Student: The target is a DUF309 domain-containing protein from the Terrabacteria group.

Target sequence: MKHTLAAIALEAIDRPDRARLLDALVAYAQRSGSRYGVAVAPLARAAGMAPGEARRRLTGTGLFEAAGDGDAGRITLAAPFRPFAAYLRRQTDRTAAAVRLLGAPRRAGIPEEIWRAAALFNAGLFFECHEYLEGVWRSTPGPERAFYHGLVQAAAGCYHLEKGNTHGARTLIQKAVAKLEPYAPAYREVAVAAFLAELRRVLTWLDRVPLPRGKPPLPTLDLVGSARPKPRR

Starting binder: SDEDAAELLRNIQRLARRGERRFKAAVADQKDFSEARERGKREARRMLKKVKAMLAEKDPDLPAAFLALEAFLDVLFEYIFHQ

Here is the predicted structure of the unmutated complex.
């Protein structure tokens, strides 16, 4: 499931005006509630497309099955993926949020890959952010390569952190800190010193015995030039 | 339906081609030749071959090929971690 949802997210980031599959997926997530199946016709209307198109796009993902005939049928989450329905809805909502963030004009001086990576990361799309930045890292020569590798490891570490894999999270976040440290306080419009502080806070949290209850402290990827709130007095 | 199956096949093929490109790039960039890394590489290669074989059948079982693709991409993700 995660690989298919990541591909949808990365396509939507690249072509937000053509994110028709994302529109269908959002309509499914909103209308399914606690169920696995929805009627095709109301879903298609919510997504702004023909019922046949909505059916084809959703079943074409491999995540959904169609039941009943034609446009009057139903779409249901396929049986192997039903245990992950909450994950599908969460990641769909996060993808829509990232696309909305990227709809704003990119601030001058911010590299496009950093703008997109920050939108993915800060929307909680850690796996998708890792997938995106892997392509950037592999195509980056010279001294900048380690910087992008550090961001890849941080994103993958946060994915494991949210999933509850504390060993994988610790290993990757330790590697990310080591790779990113030479680029503090800032590099390619990333507030690296601030990001390192958040990653170190995660490592401190992971060293607690027993681990604290509740959600782990998930970092944000802040960019240079974000206004700090003034202290209230 | 035949249209639904064709869309699923196109998506499986697209994801498999992307996964193969990423796998080849990861192999080319490999700098750790430990047994753990070599095992991960062999497993990713084996699973990619399985996906390709399933898709080469005259009338492929597309739900099964999709699950095999997801399993390949999981192994590929773990292999890439160690870069």
């Amino acid at each position: 499931m995660k690989h298919t949802l990541a591909a949808i997210a990365l396509e939507a980031i690249d072509r937000p005006d053509r994110a028709r599959l994302l529109d269908a997926l959002v309509a499914y997530a909103q209308r399914s509630g606690s169920r696995y199946g929805v009627a095709v016709a109301p879903l298609a209307r919510a997504a702004g497309m023909a019922p046949g198109e909505a059916r084809r796009r959703l079943t074409g993902t491999g995540l959904f099955e169609a039941a009943g005939d034609g446009d009057a049928g139903r779409i249901t989450l396929a049986a192997p993926f039903r245990p992950f329905a909450a994950y599908l809805r969460r990641q769909t909502d996060r993808t829509a949020a990232a696309v909305r963030l990227l709809g704003a004009p990119r601030r001058a001086g911010i590299p496009e890959e950093i703008w997109r990576a920050a939108a993915l990361f800060n929307a909680g799309l850690f796996f998708e952010c890792h997938e995106y930045l892997e392509g950037v890292w592999r195509s980056t020569p010279g001294p900048e390569r380690a910087f992008y590798h550090g961001l890849v490891q941080a994103a993958a570490g946060c994915y494991h952190l949210e999933k509850g894999n504390t060993h994988g999270a610790r290993t990757l976040i330790q590697k990310a800190v080591a790779k990113l440290e030479p680029y503090a306080p800032a590099y390619r419009e990333v507030a690296v010193a601030a990001f390192l502080a958040e990653l170190r806070r995660v490592l401190t949290w992971l060293d607690r015995v027993p681990l604290p209850r509740g959600k782990p402290p998930l970092p944000t990827l802040d960019l240079v030039g974000s206004a700090r709130p003034k202290p209230r007095r | 339906s035949d249209e639904d199956a064709a869309e699923l096949l196109r998506n499986i093929q697209r994801l498999a081609r992307r996964g193969e490109r990423r796998f080849k790039a990861a192999v080319a960039d490999q700098k750790d030749f430990s047994e753990a890394r070599e095992r991960g590489k062999r497993e990713a290669r084996r699973m990619l071959k399985k996906v390709k074989a399933m898709l080469a059948e005259k009338d492929p079982d597309l739900p099964a090929a999709f699950l095999a693709l997801e399993a390949f991409l999981d192994v590929l993700f773990e292999y890439i971690f160690h870069q």

Every structure and binding outcome here is a computed prediction, not a measurement.

The first trial is F77M. Binder Phe77, on helix 3, rests against target Phe127, His130 and Tyr159. What happens?

Tutor: The predicted effect is negative, so the starting design remains the incumbent, our best so far. Met77 touches target Lys2 and Phe127 but misses His130 and Tyr159. A flexible chain probably fits this aromatic patch less well than a ring.

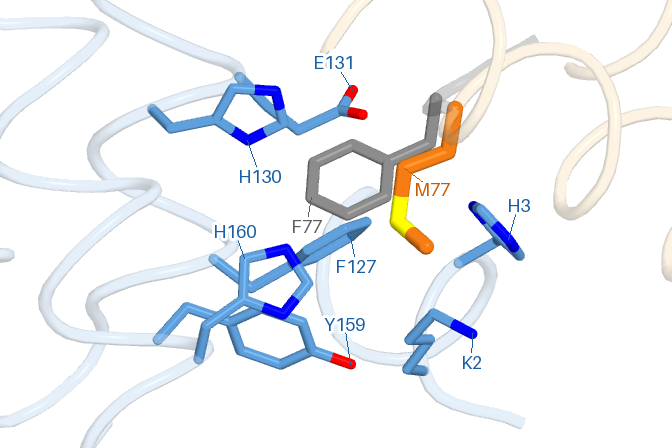
F77M near target Phe127, His130 and Tyr159, with old side chains gray, new ones orange and target residues blue. Dashes in these pictures mark polar contacts in a single prediction; some don't hold up in repeat predictions, and the text doesn't count them.

Student: What about E7D, E70Q and L73N together? Binder Glu7 touches target Gly60, Glu70 hydrogen-bonds to target Met1 and Thr4, and both Glu70 and Leu73 contact target His3.

Tutor: The predicted effect is strongly negative. No reliable binding arrangement emerges, and the three swaps cannot be judged separately.

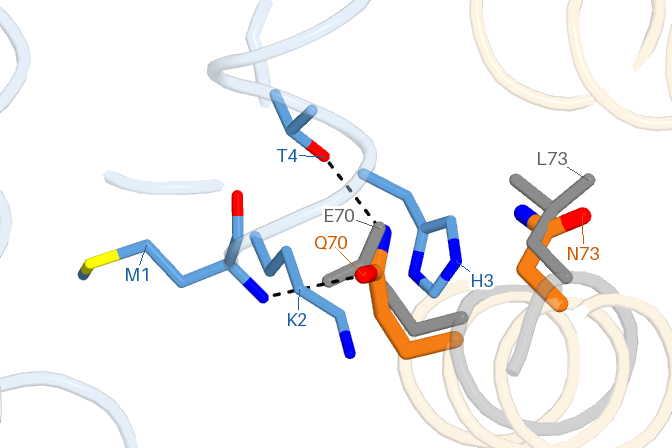
E70Q and L73N beside target Met1 through Thr4.

Student: Next come L8I, R14N and F66G. Binder Leu8 touches target Gly60, Arg14 has no lasting partner, and Phe66 lies against target Thr61, Gly62, Leu63 and Phe81.

Tutor: Their predicted effect is negative. Ile8 reaches target Gly60 and Gly62, while Asn14 and Gly66 hold no steady contact. Glycine removes packing and tends to destabilize helices, though its share is uncertain.

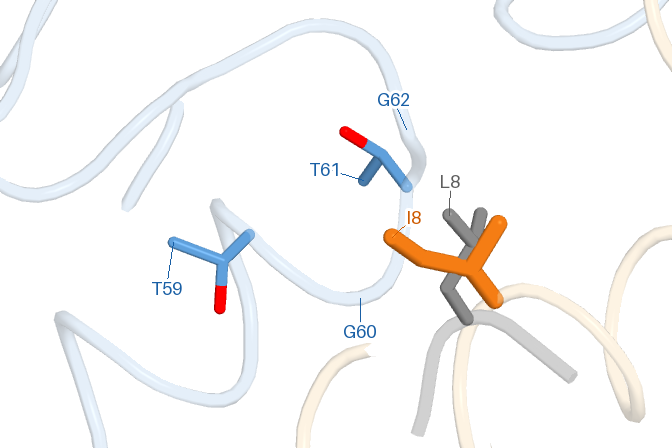
L8I beside target Thr59 through Gly62.

Student: And D4L? Binder Asp4, on helix 1, forms a salt bridge with target Arg55 and touches Thr59.

Tutor: It has a negative predicted effect. Leu4 lies against target Arg55 and Arg56 but cannot pair with their charges, which likely explains the loss.

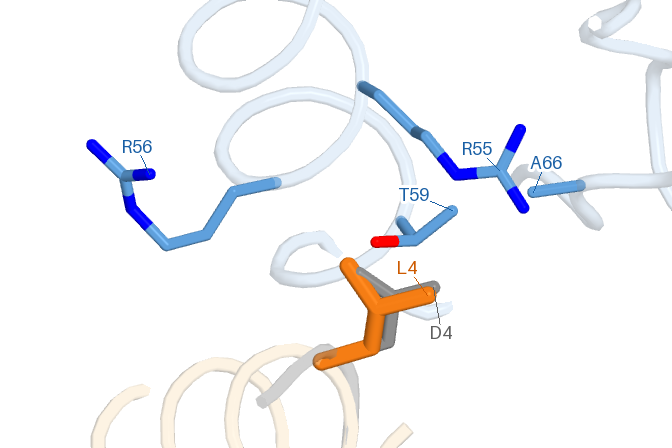
D4L near target Arg55, Arg56 and Thr59.

Student: How does D74S fare? Binder Asp74, on helix 3, has a salt bridge to target Lys2 and hydrogen bonds to His3.

Tutor: The predicted effect is large and negative. Ser74 keeps the hydrogen bonds but loses the salt bridge, suggesting that the negative charge matters here.

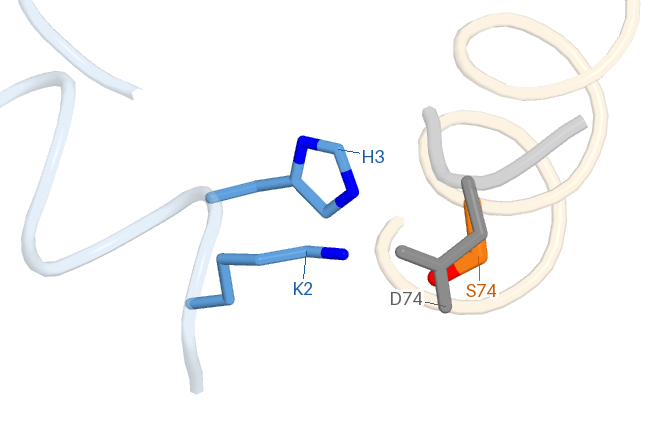
D74S beside target Lys2 and His3.

Student: What of F66Q, replacing the binder ring that covers target Thr61 through Leu63 and Phe81?

Tutor: The predicted effect is positive, making this the incumbent. Gln66 hydrogen-bonds to the backbone of target Thr61 and touches Gly62. Binder Leu67 now meets target Phe81, and Leu8 shifts from target Gly60 to Gly62. Satisfying a loop-side backbone group may compensate for the ring's lost packing.

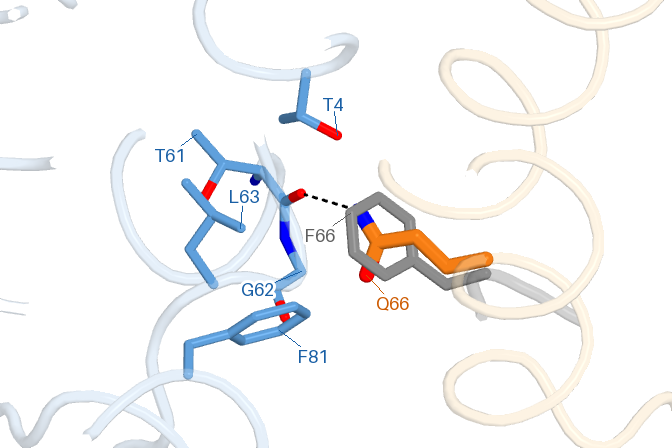
F66Q near target Thr61, Gly62, Leu63 and Phe81.

Student: With Gln66 carried forward, what does L8V do? Binder Leu8 sits against target Gly62.

Tutor: Here the predicted effect is negative. Val8 touches both target Gly60 and Gly62, so lost contact is no explanation. Valine, like the earlier isoleucine, branches near the backbone and may suit helix 1 less well.

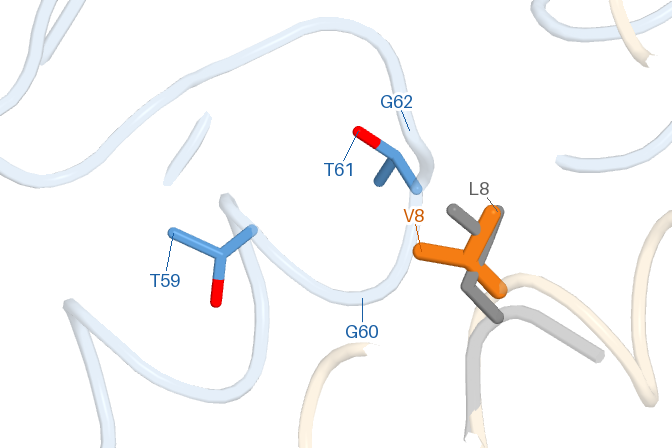
L8V beside target Gly60 and Gly62.

Student: Then L15A, F77M and F81M? Binder Leu15 touches target His3, Phe77 occupies the aromatic patch, and binder Phe81 meets target His130, Glu134 and Val152.

Tutor: Together they have a strongly negative predicted effect, leaving the binder's placement uncertain. F77M was unfavorable alone and may contribute again.

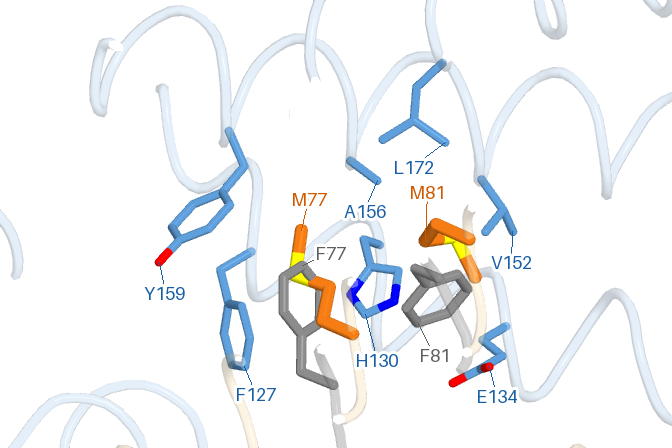
F81M and F77M near target Phe127, His130, Val152 and Tyr159.

Student: What about E7L? Binder Glu7 leans on target Gly60.

Tutor: The predicted effect is essentially neutral, and the incumbent stays. Leu7 makes the same contact, which apparently needs no charge.

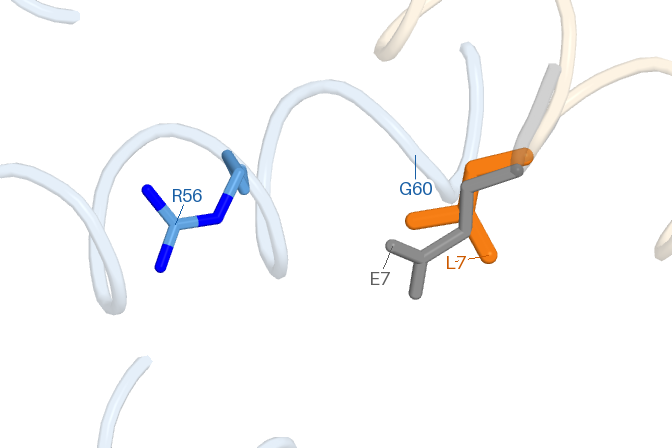
E7L near target Arg56 and Gly60.

Student: How about D29L, L73G and H82N? Binder Asp29 pairs with target Arg138, Leu73 touches target His3, and His82 has no stable contact.

Tutor: The predicted effect is sharply negative, with no dependable model of the complex. Removing a charge pair or putting glycine in helix 3 could each be responsible.

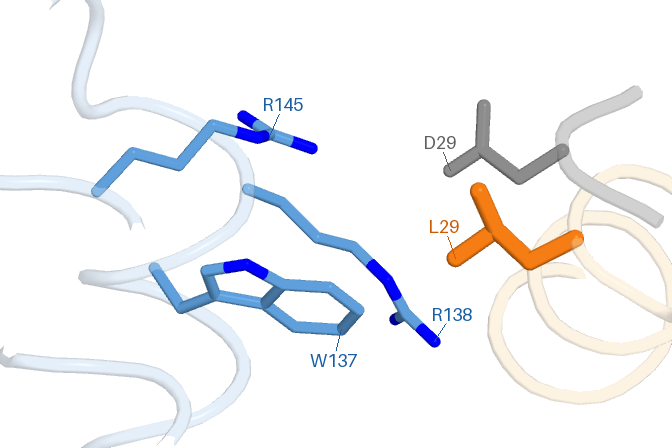
D29L near target Trp137, Arg138 and Arg145.

Student: F77H puts a different binder ring where phenylalanine meets target Phe127, His130 and Tyr159. What follows?

Tutor: A large negative predicted effect, and no trustworthy placement. Histidine is smaller and more polar. Taken with methionine, this suggests the patch wants a ring that is also hydrophobic.

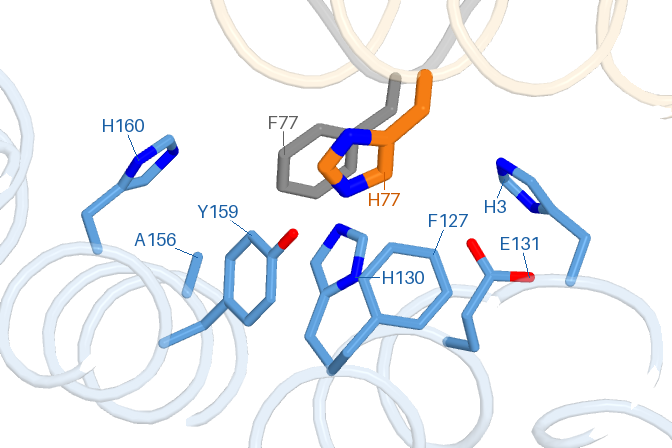
F77H among target Phe127, His130 and Tyr159.

Student: And L67F, where binder Leu67 touches target Phe81?

Tutor: Its predicted effect is strongly negative. Phe67 finds no steady partner, and neighboring Gln66 loses target Gly62. The rigid, bulkier ring may not fit where leucine does.

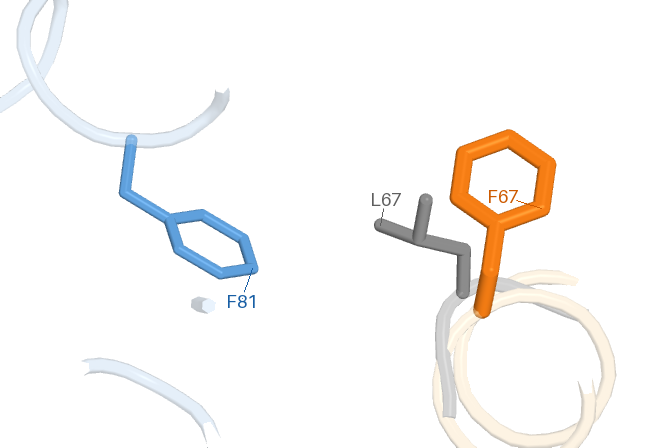
L67F beside target Phe81.

Student: Consider R22K, L73K and F81T. Binder Arg22 forms salt bridges with target Glu131 and Glu134, Leu73 touches target His3, and binder Phe81 contacts target His130, Glu134 and Val152.

Tutor: The predicted effect is heavily negative, with no convincing arrangement to inspect. Lys73 would bring positive charge toward the target's Lys2, but that explanation is only a guess.

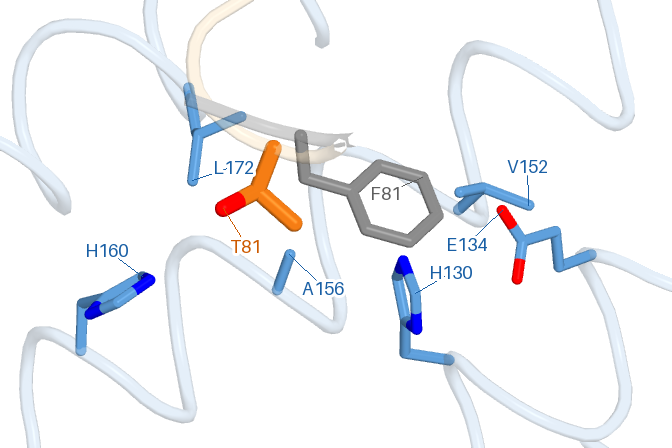
F81T near target His130, Glu134 and Val152.

Student: What about R14I, F77W and E78L? Binder Arg14 grazes target Glu11, Phe77 sits in the aromatic patch, and Glu78 brushes target His160.

Tutor: For this set the predicted effect is large and negative, and the docking is unresolved. Tryptophan may be too big, though it is not tested alone.

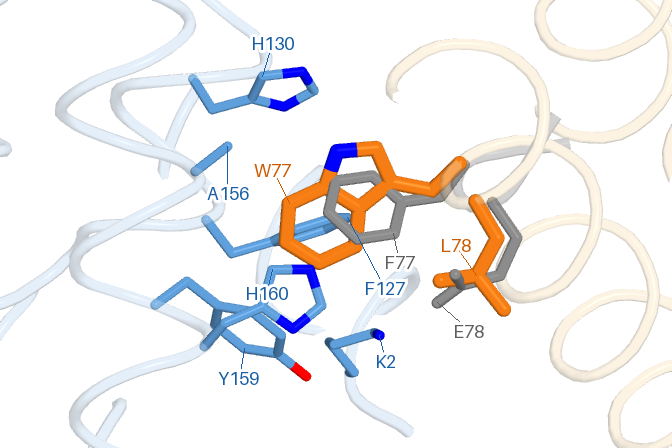
F77W and E78L near target Phe127, Tyr159 and His160.

Student: And R18F, E70Q and E78R? Binder Arg18 pairs with target Glu131, Glu70 hydrogen-bonds to target Met1, His3 and Thr4, and Glu78 lightly touches target His160.

Tutor: The predicted effect is strongly negative, without a credible bound structure. All three swaps alter charge, so the cause cannot be narrowed to one.

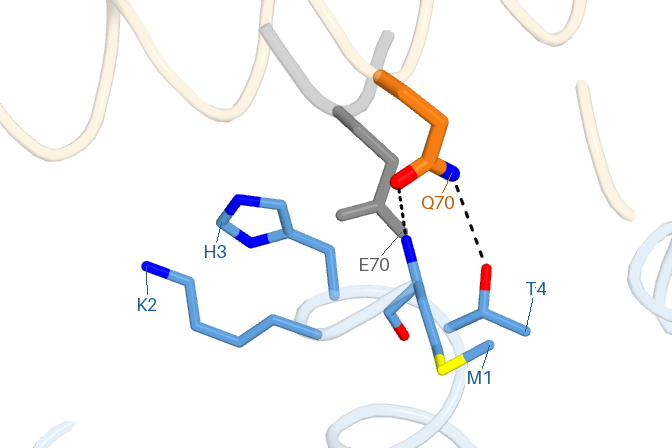
E70Q beside target Met1 through Thr4.

Student: What about L15M, Q66F and F81A? Binder Leu15 touches target His3, Gln66 bonds to target Thr61, and binder Phe81 lies against target His130, Glu134 and Val152.

Tutor: The predicted effect is strongly positive, and this becomes the incumbent. Met15 keeps target His3, and Phe66 regains its original packing. Ala81 touches target Leu172 and makes a backbone hydrogen bond to Gln153. Binder Glu78 now hydrogen-bonds to target His160, and His82 reaches target Thr171, although binder Arg37 comes near the like-charged target Lys175.

Shrinking binder residue 81 may let the end of helix 3 settle closer, but no swap is isolated. Since glutamine earlier beat phenylalanine at 66, the preference there may depend on the other residues.

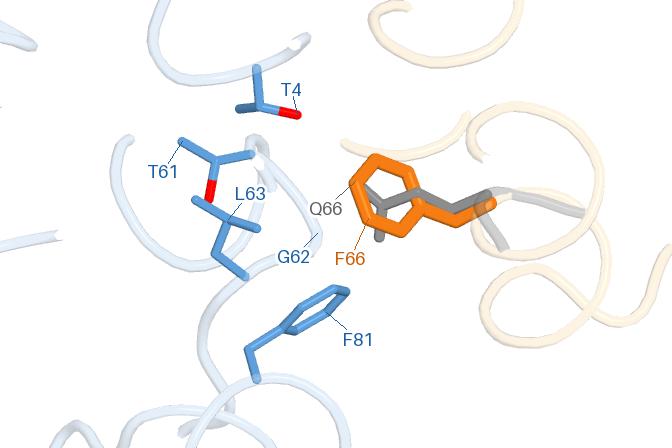
Q66F near target Thr61, Gly62, Leu63 and Phe81.

Student: Which design is best overall?

Tutor: That one. With residue 66 restored, it differs from the start only by L15M and F81A. It is predicted to be far better, with a confidently modelled interface.

Final binder: SDEDAAELLRNIQRMARRGERRFKAAVADQKDFSEARERGKREARRMLKKVKAMLAEKDPDLPAAFLALEAFLDVLFEYIAHQ

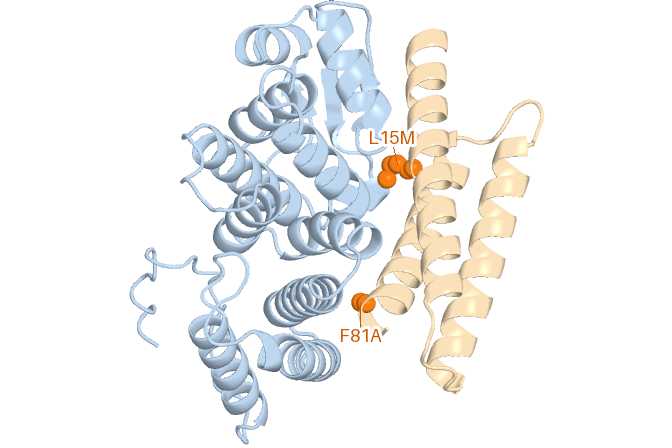
The final complex, with the target pale blue, the binder pale orange and side chains differing from the start as orange spheres.

Student: So what does this target want from a binder?

Tutor: On binder helix 3, the predictions favor phenylalanine at 77 against the target's aromatic patch, aspartate at 74 beside target Lys2, and leucine at 67 against target Phe81. Position 66 can offer either ring packing or a glutamine hydrogen bond. Met15 and Ala81 are favored together, alongside Phe66.

On helix 1, they favor aspartate at 4 facing target Arg55 and leucine at 8, while 7 accepts glutamate or leucine. Binder Arg18, Arg22 and Asp29 complement the target's charges, and Glu70 and Leu73 hold its N-terminus, though these five change only in combinations.

The predictions argue against removing the charge at 4 or 74, valine at 8, phenylalanine at 67, and methionine or histidine at 77.